A single tryptophan, set in a β-strand, is the most distinctive residue of this site on a DUF4258 domain-containing protein from Rhodospirillales. The site also takes in one face of a helix and a loop carrying two arginines. The binder was a nanobody, numbered here sequentially rather than by an antibody scheme. All structures and outcomes were computed, and nothing was measured.

Target sequence: MYEDEAETIRTMMRARARIIYSKHADRERMPEREITDRDVRTVLETCLEITQIRENDQGPVWSVEGHDLDGRRLRICVAVKARRNIVIVVTTIELK

Starting nanobody: EVQLVESGGGLVQAGGSLRLSCVASGIISKYSPMAWYRQPPGNERDWVATIVVKYTDYADSVKGRFTVSRDNAKNTLYLQMNSLEPEDTATYYCWDFQRKIWGQGTLVTVSS

Structure prediction before any mutation:
Amino acid sequence: MYEDEAETIRTMMRARARIIYSKHADRERMPEREITDRDVRTVLETCLEITQIRENDQGPVWSVEGHDLDGRRLRICVAVKARRNIVIVVTTIELK
Amino acid sequence: EVQLVESGGGLVQAGGSLRLSCVASGIISKYSPMAWYRQPPGNERDWVATIVVKYTDYADSVKGRFTVSRDNAKNTLYLQMNSLEPEDTATYYCWDFQRKIWGQGTLVTVSS
Repeated sequence: MYEDEAETIRTMMRARARIIYSKHADRERMPEREITDRDVRTVLETCLEITQIRENDQGPVWSVEGHDLDGRRLRICVAVKARRNIVIVVTTIELK
Repeated sequence: EVQLVESGGGLVQAGGSLRLSCVASGIISKYSPMAWYRQPPGNERDWVATIVVKYTDYADSVKGRFTVSRDNAKNTLYLQMNSLEPEDTATYYCWDFQRKIWGQGTLVTVSS
């Protein structure tokens, strides 16, 4: 559904986009689910699909889905800051 | 080695239009995120626009007036500049995010 956006994320990651983690993702969700920086990077680089783009008060948030190395399906919710080739991880979700 | 060469600058009256080109030579990452920056006389380089695939983003000062686009077959990045204002006077540079290289610049002068 959002294939142009999925390719945008893949393209940014191939160009070594910087990943910045929100305090919520870094301090709460990632530890709770044992999700590492490597897991997030794997999902973003492969970006199987984008399932939703939700507008909030700080701009659009893209729901990137894929699998980590252990086969878990993850949803990585990101804000794209193309200006400086930055991806901000807003939250992480383990699916199923 | 890849080089970026901007062209299309010149003198134009306020309200006019110009289209800038940035041609990459050699083997390039035709899928790299690319950007336009500008450096007004006596000032620092300011971000103008970025394109990643079809995703585009613009500085507030140029939204609605400038359009960034690319032609991957020609290895060329474009900046269409409409409704030019004297404040748009600057040297314009293209930037390749993957290779971290700048072009040499093309001067745009907008007269009153």

In the starting model, the nanobody's CDR1 met the target helix at Thr11 and Ala15. CDR2 stretched from Asp4 on that helix to Trp62, Val80 and Ala82, while CDR3 reached Ala15, Arg84 and Asn85. Each variant was made from the baseline, the best design up to that point, and compared with it.

## Variant 1: Tyr31His

Tyr31, in the binder's CDR1, only grazed the target's Thr11. With histidine there, predicted affinity fell sharply, and no reliable binding pose emerged. So faint a contact does not explain the loss.

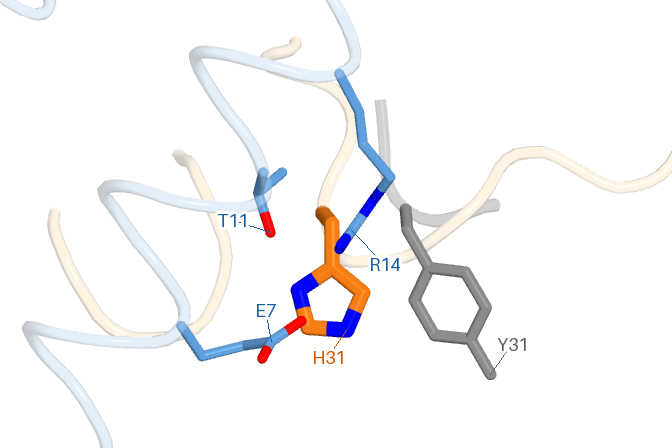
Tyr31His overlaid on the baseline pose, with the old side chain gray, the new one orange and target Glu7, Thr11 and Arg14 blue. Dashes in these pictures mark polar contacts in a single prediction; the text goes by what most predictions agree on, which may be fewer bonds.

## Variant 2: Gln98Trp

Gln98 in CDR3 rested against Ala15 of the target helix. Its replacement by tryptophan was strongly disfavored by the calculation, which could not place the binder with confidence. A rigid indole may have been too bulky for this spot.

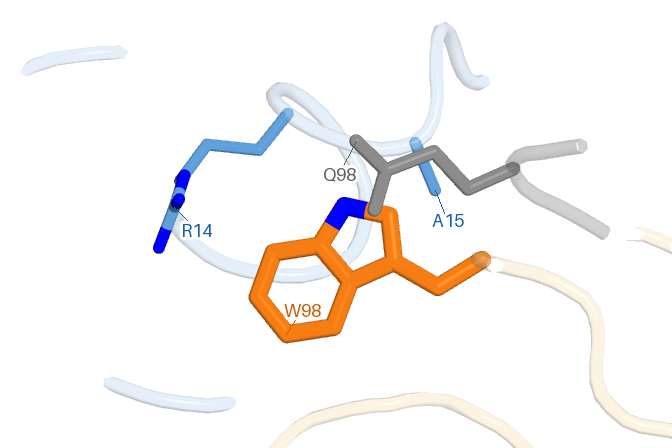
Gln98Trp beside target Arg14 and Ala15.

## Variant 3: Phe97Tyr

This substitution added a hydroxyl to the CDR3 ring that lay against the target's Arg84 and Asn85. The modelled interface improved, and the variant became the baseline. Tyr97 hydrogen-bonded to the backbone of target Ala82 and Arg83 and packed against Arg83 and Asn85. The hydroxyl probably helped by giving exposed loop backbone a polar partner while the ring continued to pack.

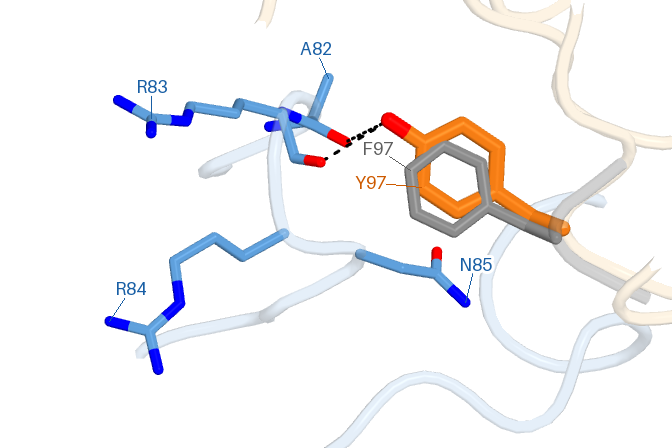
Phe97Tyr with target Ala82, Arg83, Arg84 and Asn85.

## Variant 4: Pro33Glu and Gln98Asn

Pro33 in CDR1 sat on the target's Thr11 and Ala15, and Gln98 also touched Ala15. With glutamate at 33 and the shorter asparagine at 98, the design was far inferior by the score and had no dependable pose. A charge against this largely nonpolar patch may have been costly, though either substitution could have been responsible.

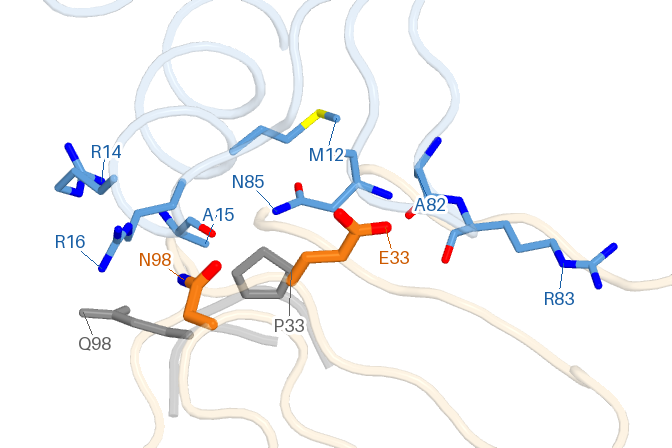
Pro33Glu and Gln98Asn overlaid on the baseline pose, near target Met12, Ala15, Arg83 and Asn85.

## Variant 5: Ser32Thr and Gln98Met

Ser32 in CDR1, which just brushed target Thr11, gained a methyl group, and Gln98, on target Ala15, became methionine. Predicted affinity fell steeply, leaving no trustworthy model of the complex. Methionine is close to glutamine in size, so the missing amide may have mattered, but so may the added branch at 32.

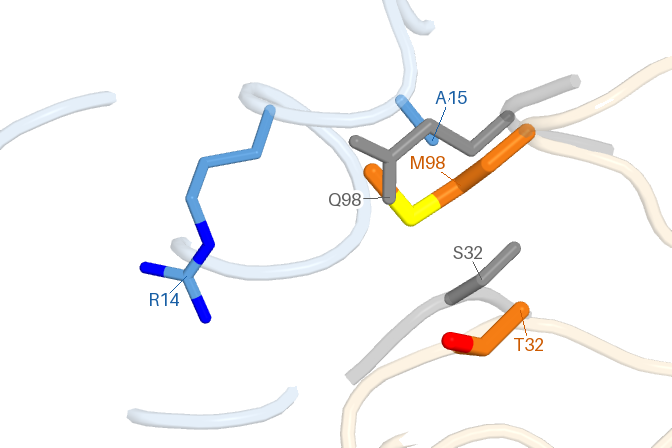
Ser32Thr and Gln98Met with target Arg14 and Ala15.

## Variant 6: Val53Ala

Val53 in CDR2 packed against the target's Glu7. When it was trimmed to alanine, the modelled interface deteriorated greatly and the binder's placement became uncertain. The valine's methyl groups probably filled space against the helix that alanine could not reach.

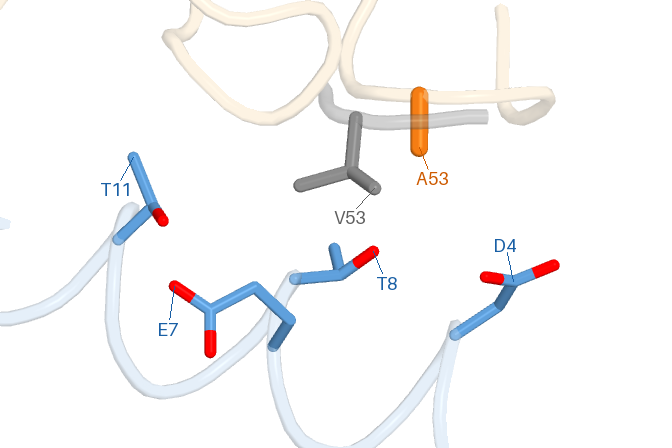
Val53Ala with target Asp4, Glu7, Thr8 and Thr11.

## Variant 7: Gln98Phe

Phenylalanine took the place of the CDR3 glutamine that touched target Ala15. The calculation disfavored it heavily and settled on no convincing pose. Together with the tryptophan result, this suggested that the position suited a flexible, polar side chain better than an aromatic ring.

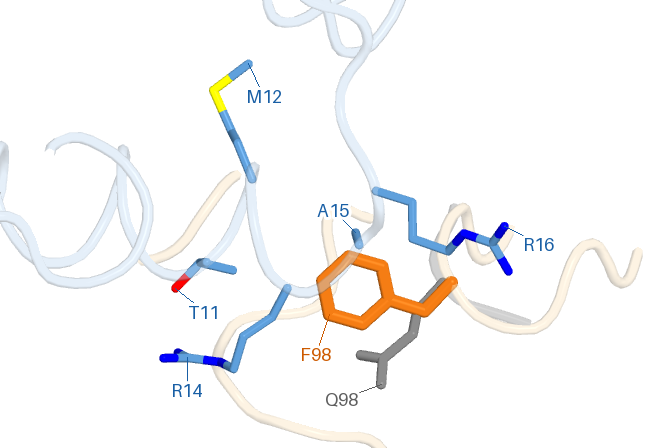
Gln98Phe overlaid on the baseline pose, near target Thr11, Met12, Arg14 and Ala15.

## Variant 8: Thr50Ile and Val52Ala

Both substitutions lay in CDR2, where Thr50 touched the target's Ala82 and Val52 covered Thr8, Thr11 and Met12. The pair proved much inferior by the score, with no credible docking. Shrinking Val52 may have left a gap against the helix, although the loss of the Thr50 hydroxyl was not tested separately.

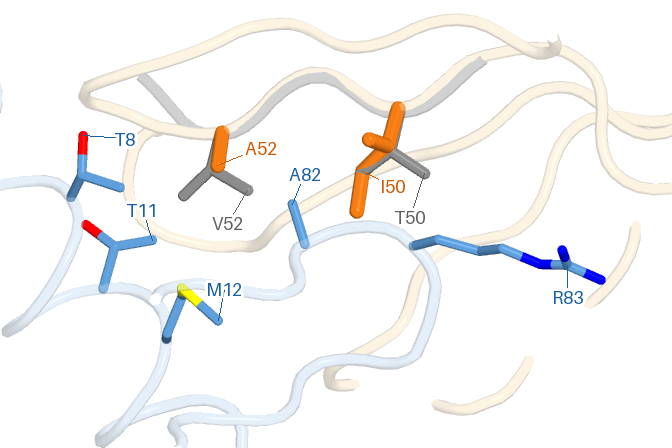
Thr50Ile and Val52Ala overlaid on the baseline pose, near target Thr8, Thr11, Met12 and Ala82.

## Variant 9: Thr50Phe and Val52Ala

Val52, on the target helix, again became alanine, while Thr50, beside target Ala82, became phenylalanine. Predicted affinity fell a long way, and the pose was unresolved. If the smaller residue at 52 left a cavity, a large ring at 50 evidently did not make up for it.

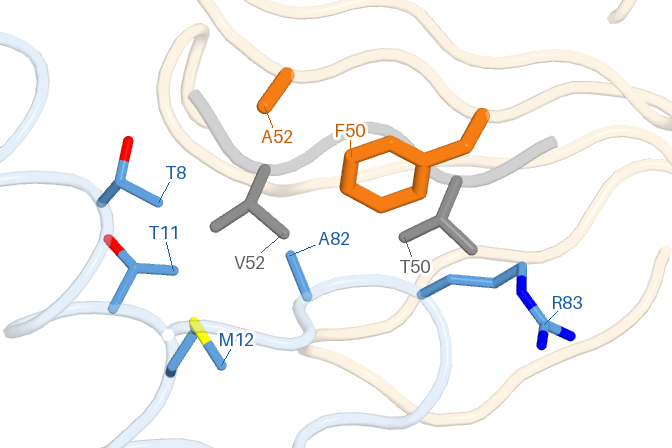
Thr50Phe and Val52Ala with target Thr8, Thr11, Met12, Ala82 and Arg83.

## Variant 10: Pro33Arg

Arginine replaced the CDR1 proline that lay on target Thr11 and Ala15. This was strongly disfavored by the calculation, and no reliable complex was obtained. A long, charged side chain probably fitted poorly on that patch, and the nearby arginines of the target may have repelled it.

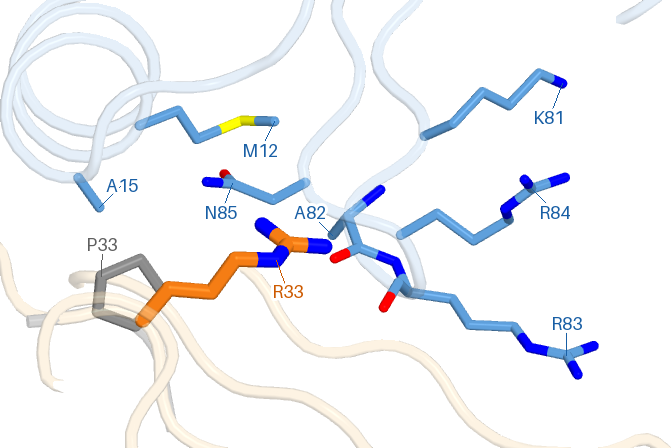
Pro33Arg overlaid on the baseline pose, near target Met12, Ala15, Arg83 and Arg84.

## Variant 11: Lys54His

Lys54 in CDR2 packed against the target's Asp4 and formed a salt bridge with it. With histidine in its place, the modelled interface deteriorated severely and lacked a well-defined pose. Histidine is shorter and mostly uncharged at neutral pH, so loss of the ion pair was the likely cause.

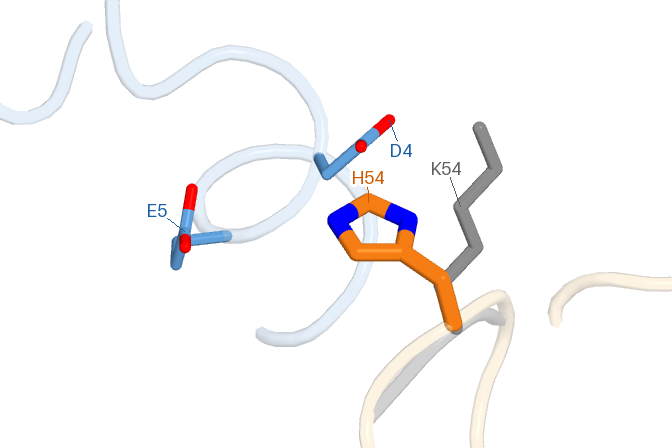
Lys54His overlaid on the baseline pose, near target Asp4 and Glu5.

## Variant 12: Pro33Ile and Asp57Glu

Pro33, on target Thr11 and Ala15, became isoleucine, and Asp57 in CDR2, which had no consistent target contact, was lengthened to glutamate. Predicted affinity rose, and both substitutions joined Tyr97 in the baseline.

Ile33 packed against the target's Met12. Glu57 lay against Lys81 and Ala82 and hydrogen-bonded to the backbone of Ala82 and Arg83. Elsewhere, binder Tyr31 gained contact with Glu7, Thr50 with Arg83 and Val53 with Asp4, while Tyr97 gave up its packing and hydrogen bond with Arg83. Isoleucine is a natural partner for methionine, and glutamate's extra methylene plausibly brought its carboxylate within reach of the loop's backbone amides. Neither was tried alone, so the credit belongs to the pair.

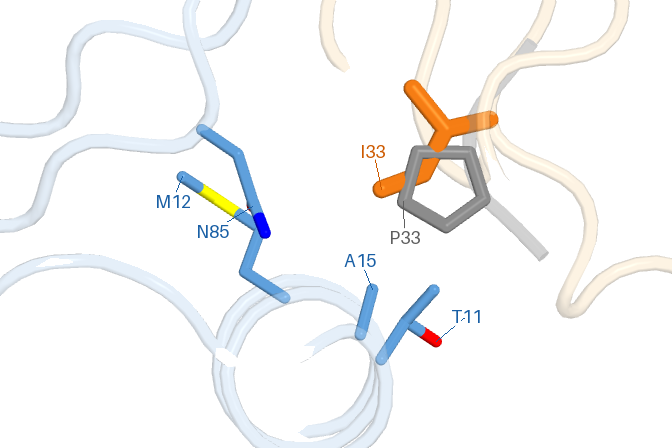
Pro33Ile with target Thr11, Met12, Ala15 and Asn85.

## Variant 13: Tyr31Pro and Tyr55Glu

Tyr31 now packed on target Glu7. Tyr55 in CDR2 nestled among the target's Thr8, Trp62, Val80 and Ala82 and hydrogen-bonded to the Val80 backbone. With proline at 31 and glutamate at 55, the design was inferior by the score.

Pro31 only skimmed Glu7, Thr11 and Arg14, and Glu55 retained just the packing on Trp62 and Val80. Binder Val52 lost its backbone hydrogen bond to Thr8, Glu57 lost its packing on Lys81 and Ala82, and Lys30 came close to the like-charged Arg14 of the target. A carboxylate was probably a poor filler for the tyrosine's mostly nonpolar pocket, though the proline may have contributed.

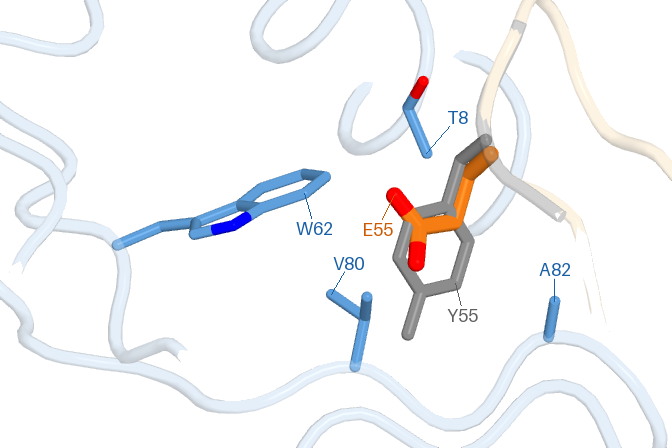
Tyr55Glu with target Thr8, Trp62, Val80 and Ala82.

## Variant 14: Val53Leu

In this baseline, Val53 touched the target's Asp4, Glu7 and Thr8. Extending it to leucine made the modelled interface deteriorate greatly. Leu53 lay against Asp4 and Glu5 instead, and binder Val52 lost its packing on Thr8 and Thr11 along with its backbone hydrogen bond. New contacts from binder Lys30 and Tyr31 to Asp4 did not compensate. Since alanine had also been disfavored, the position seemed to need valine's particular size and branching.

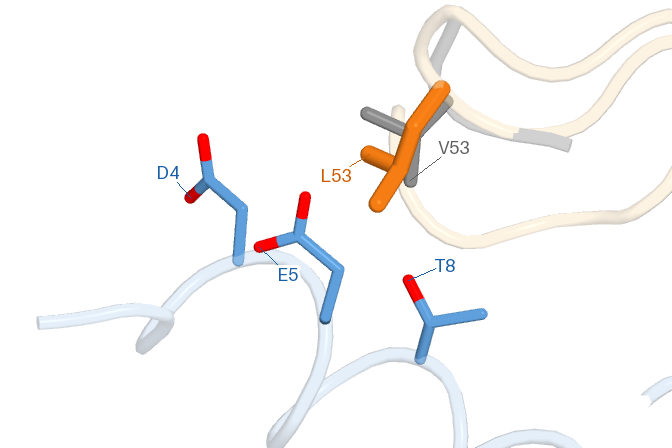
Val53Leu near target Asp4, Glu5 and Thr8, with the baseline binder overlaid on the new pose.

## Variant 15: Tyr31Asn

Asparagine replaced the CDR1 ring that leaned on target Glu7. Predicted affinity was essentially unchanged, and the baseline kept its tyrosine. Asn31 still packed against Glu7 and added a hydrogen bond to it, which may have offset the smaller surface. The contacts do not show why histidine had fared so differently in the starting design.

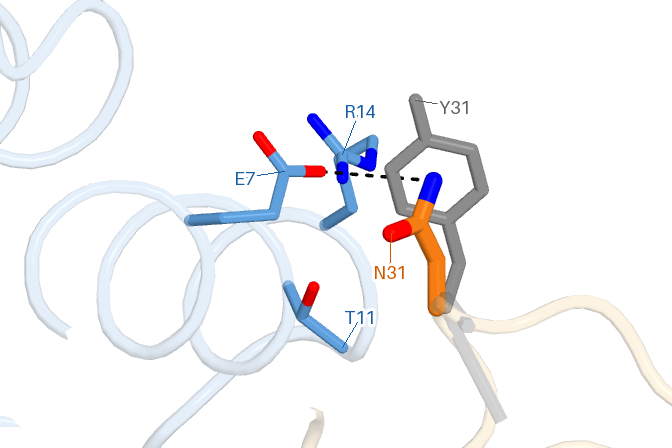
Tyr31Asn with target Glu7, Thr11 and Arg14.

## Variant 16: Tyr31Asn and Tyr55Arg

The asparagine at 31, next to target Glu7, was combined with arginine in place of Tyr55, which occupied the pocket beside target Trp62 and Val80. The calculation strongly disfavored the combination and gave no secure pose. Because Tyr31Asn alone had been neutral, the loss pointed to Tyr55Arg. The pocket probably suited a neutral ring better than a charged group.

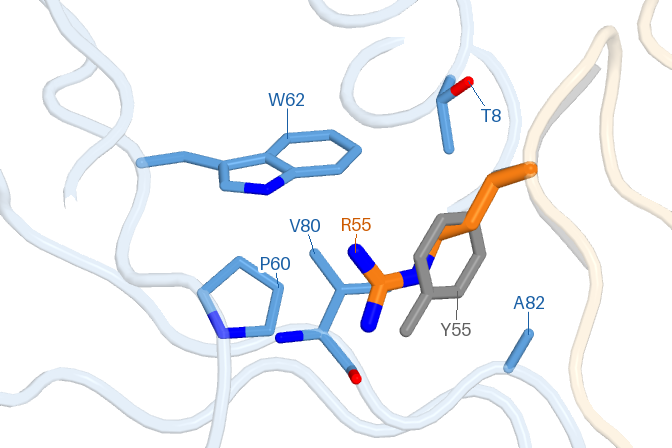
Tyr55Arg overlaid on the baseline pose, near target Thr8, Trp62, Val80 and Ala82.

## Variant 17: Thr50Asn and Val52Phe

Thr50 packed against target Ala82 and Arg83, while Val52 lay on Thr8 and Thr11 and hydrogen-bonded to Thr8 through its backbone. With asparagine and phenylalanine in these places, predicted affinity fell drastically and the binder could not be positioned reliably. A ring at 52 may have held CDR2 away from the helix, but the effect of Asn50 could not be separated.

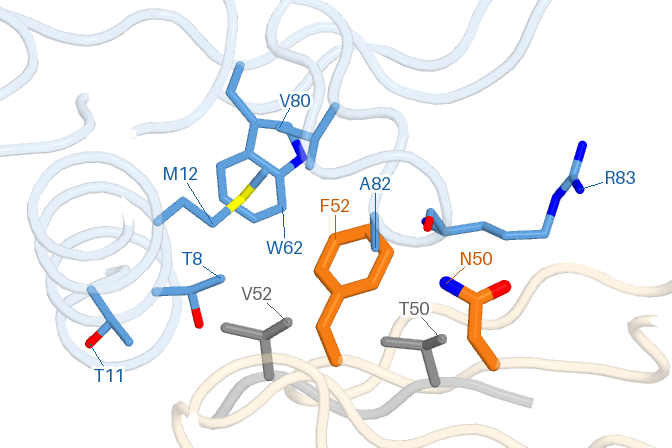
Thr50Asn and Val52Phe with target Thr8, Thr11, Met12, Ala82 and Arg83.

## Variant 18: Tyr55Thr and Glu57Leu

These substitutions changed the ring beside target Trp62 and the carboxylate bonded to the backbone of target Ala82 and Arg83. The result was far inferior by the score, and the nanobody adopted a different pose. Thr55 touched the target's Tyr2 and Ile53 and hydrogen-bonded to Glu5, while Leu57 lay against the target's Ile53, Arg54 and Glu55. Removing both groups probably left too little to hold CDR2 at its original site.

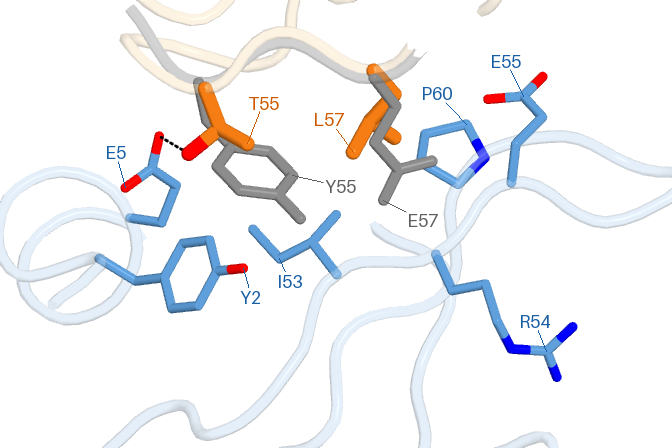
Tyr55Thr and Glu57Leu near target Tyr2, Glu5, Ile53, Arg54 and Glu55, with the baseline binder overlaid on the new pose.

## Variant 19: Lys54Phe and Tyr97His

Lys54 formed the salt bridge to target Asp4, and Tyr97 by now packed on target Ala15 and Asn85. With phenylalanine at 54 and histidine at 97, the modelled interface deteriorated by a wide margin. Phe54 still touched Asp4 but could not form an ion pair, and His97 kept only the Asn85 contact. The lost charge fits the earlier Lys54His result, although the smaller ring at 97 may also have mattered.

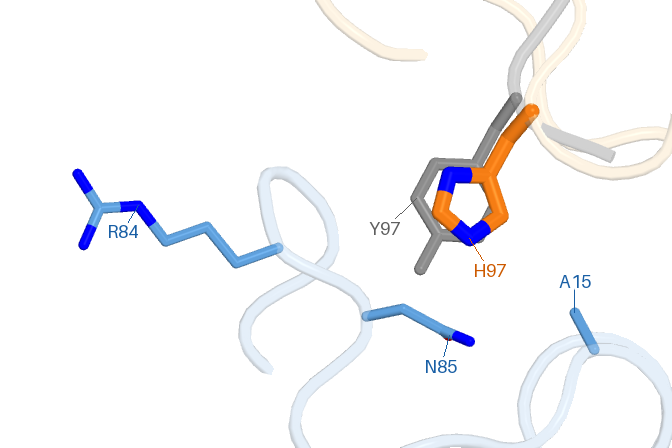
Tyr97His with target Ala15, Arg84 and Asn85.

## What the target favored

The best design was variant 12, carrying Pro33Ile, Asp57Glu and Phe97Tyr. It was far superior to the starting nanobody by the score, and its interface was predicted with confidence.

Final nanobody: EVQLVESGGGLVQAGGSLRLSCVASGIISKYSIMAWYRQPPGNERDWVATIVVKYTEYADSVKGRFTVSRDNAKNTLYLQMNSLEPEDTATYYCWDYQRKIWGQGTLVTVSS

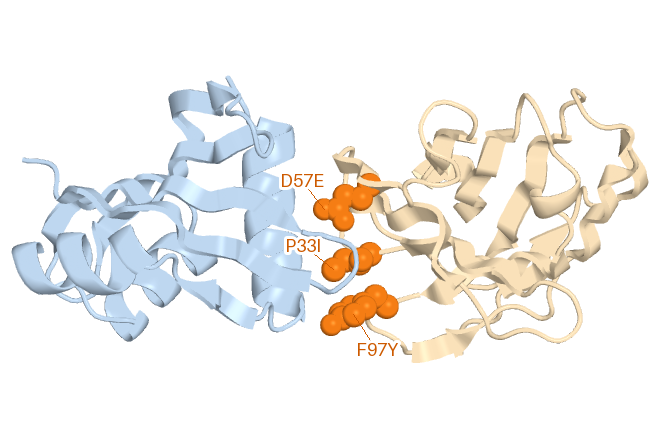
The final complex, with the target pale blue, the binder pale orange and the side chains that differ from the start as orange spheres.

The predictions favored an interface carried mainly by CDR2. Against the target helix, that meant compact valines at binder positions 52 and 53 and a positive charge at 54 to pair with Asp4. Position 55 called for tyrosine, with its ring in the pocket by the target's Trp62 and Val80. At the target's Ala82 and Arg83, the best model had glutamate at 57 bonding to the backbone, with Thr50 and framework Trp47 packing alongside.

In the other loops, the calculations favored tyrosine over phenylalanine at 97, glutamine at 98 against target Ala15 and, in combination with Glu57, a nonpolar isoleucine at 33 facing target Met12. Position 31 accepted tyrosine or asparagine. The predictions argued against charged residues at 33 or 55, aromatic rings at 98, a smaller or larger side chain at 53 and loss of the charge at 54. Changing 50 and 52 together was also disfavored in every combination tried.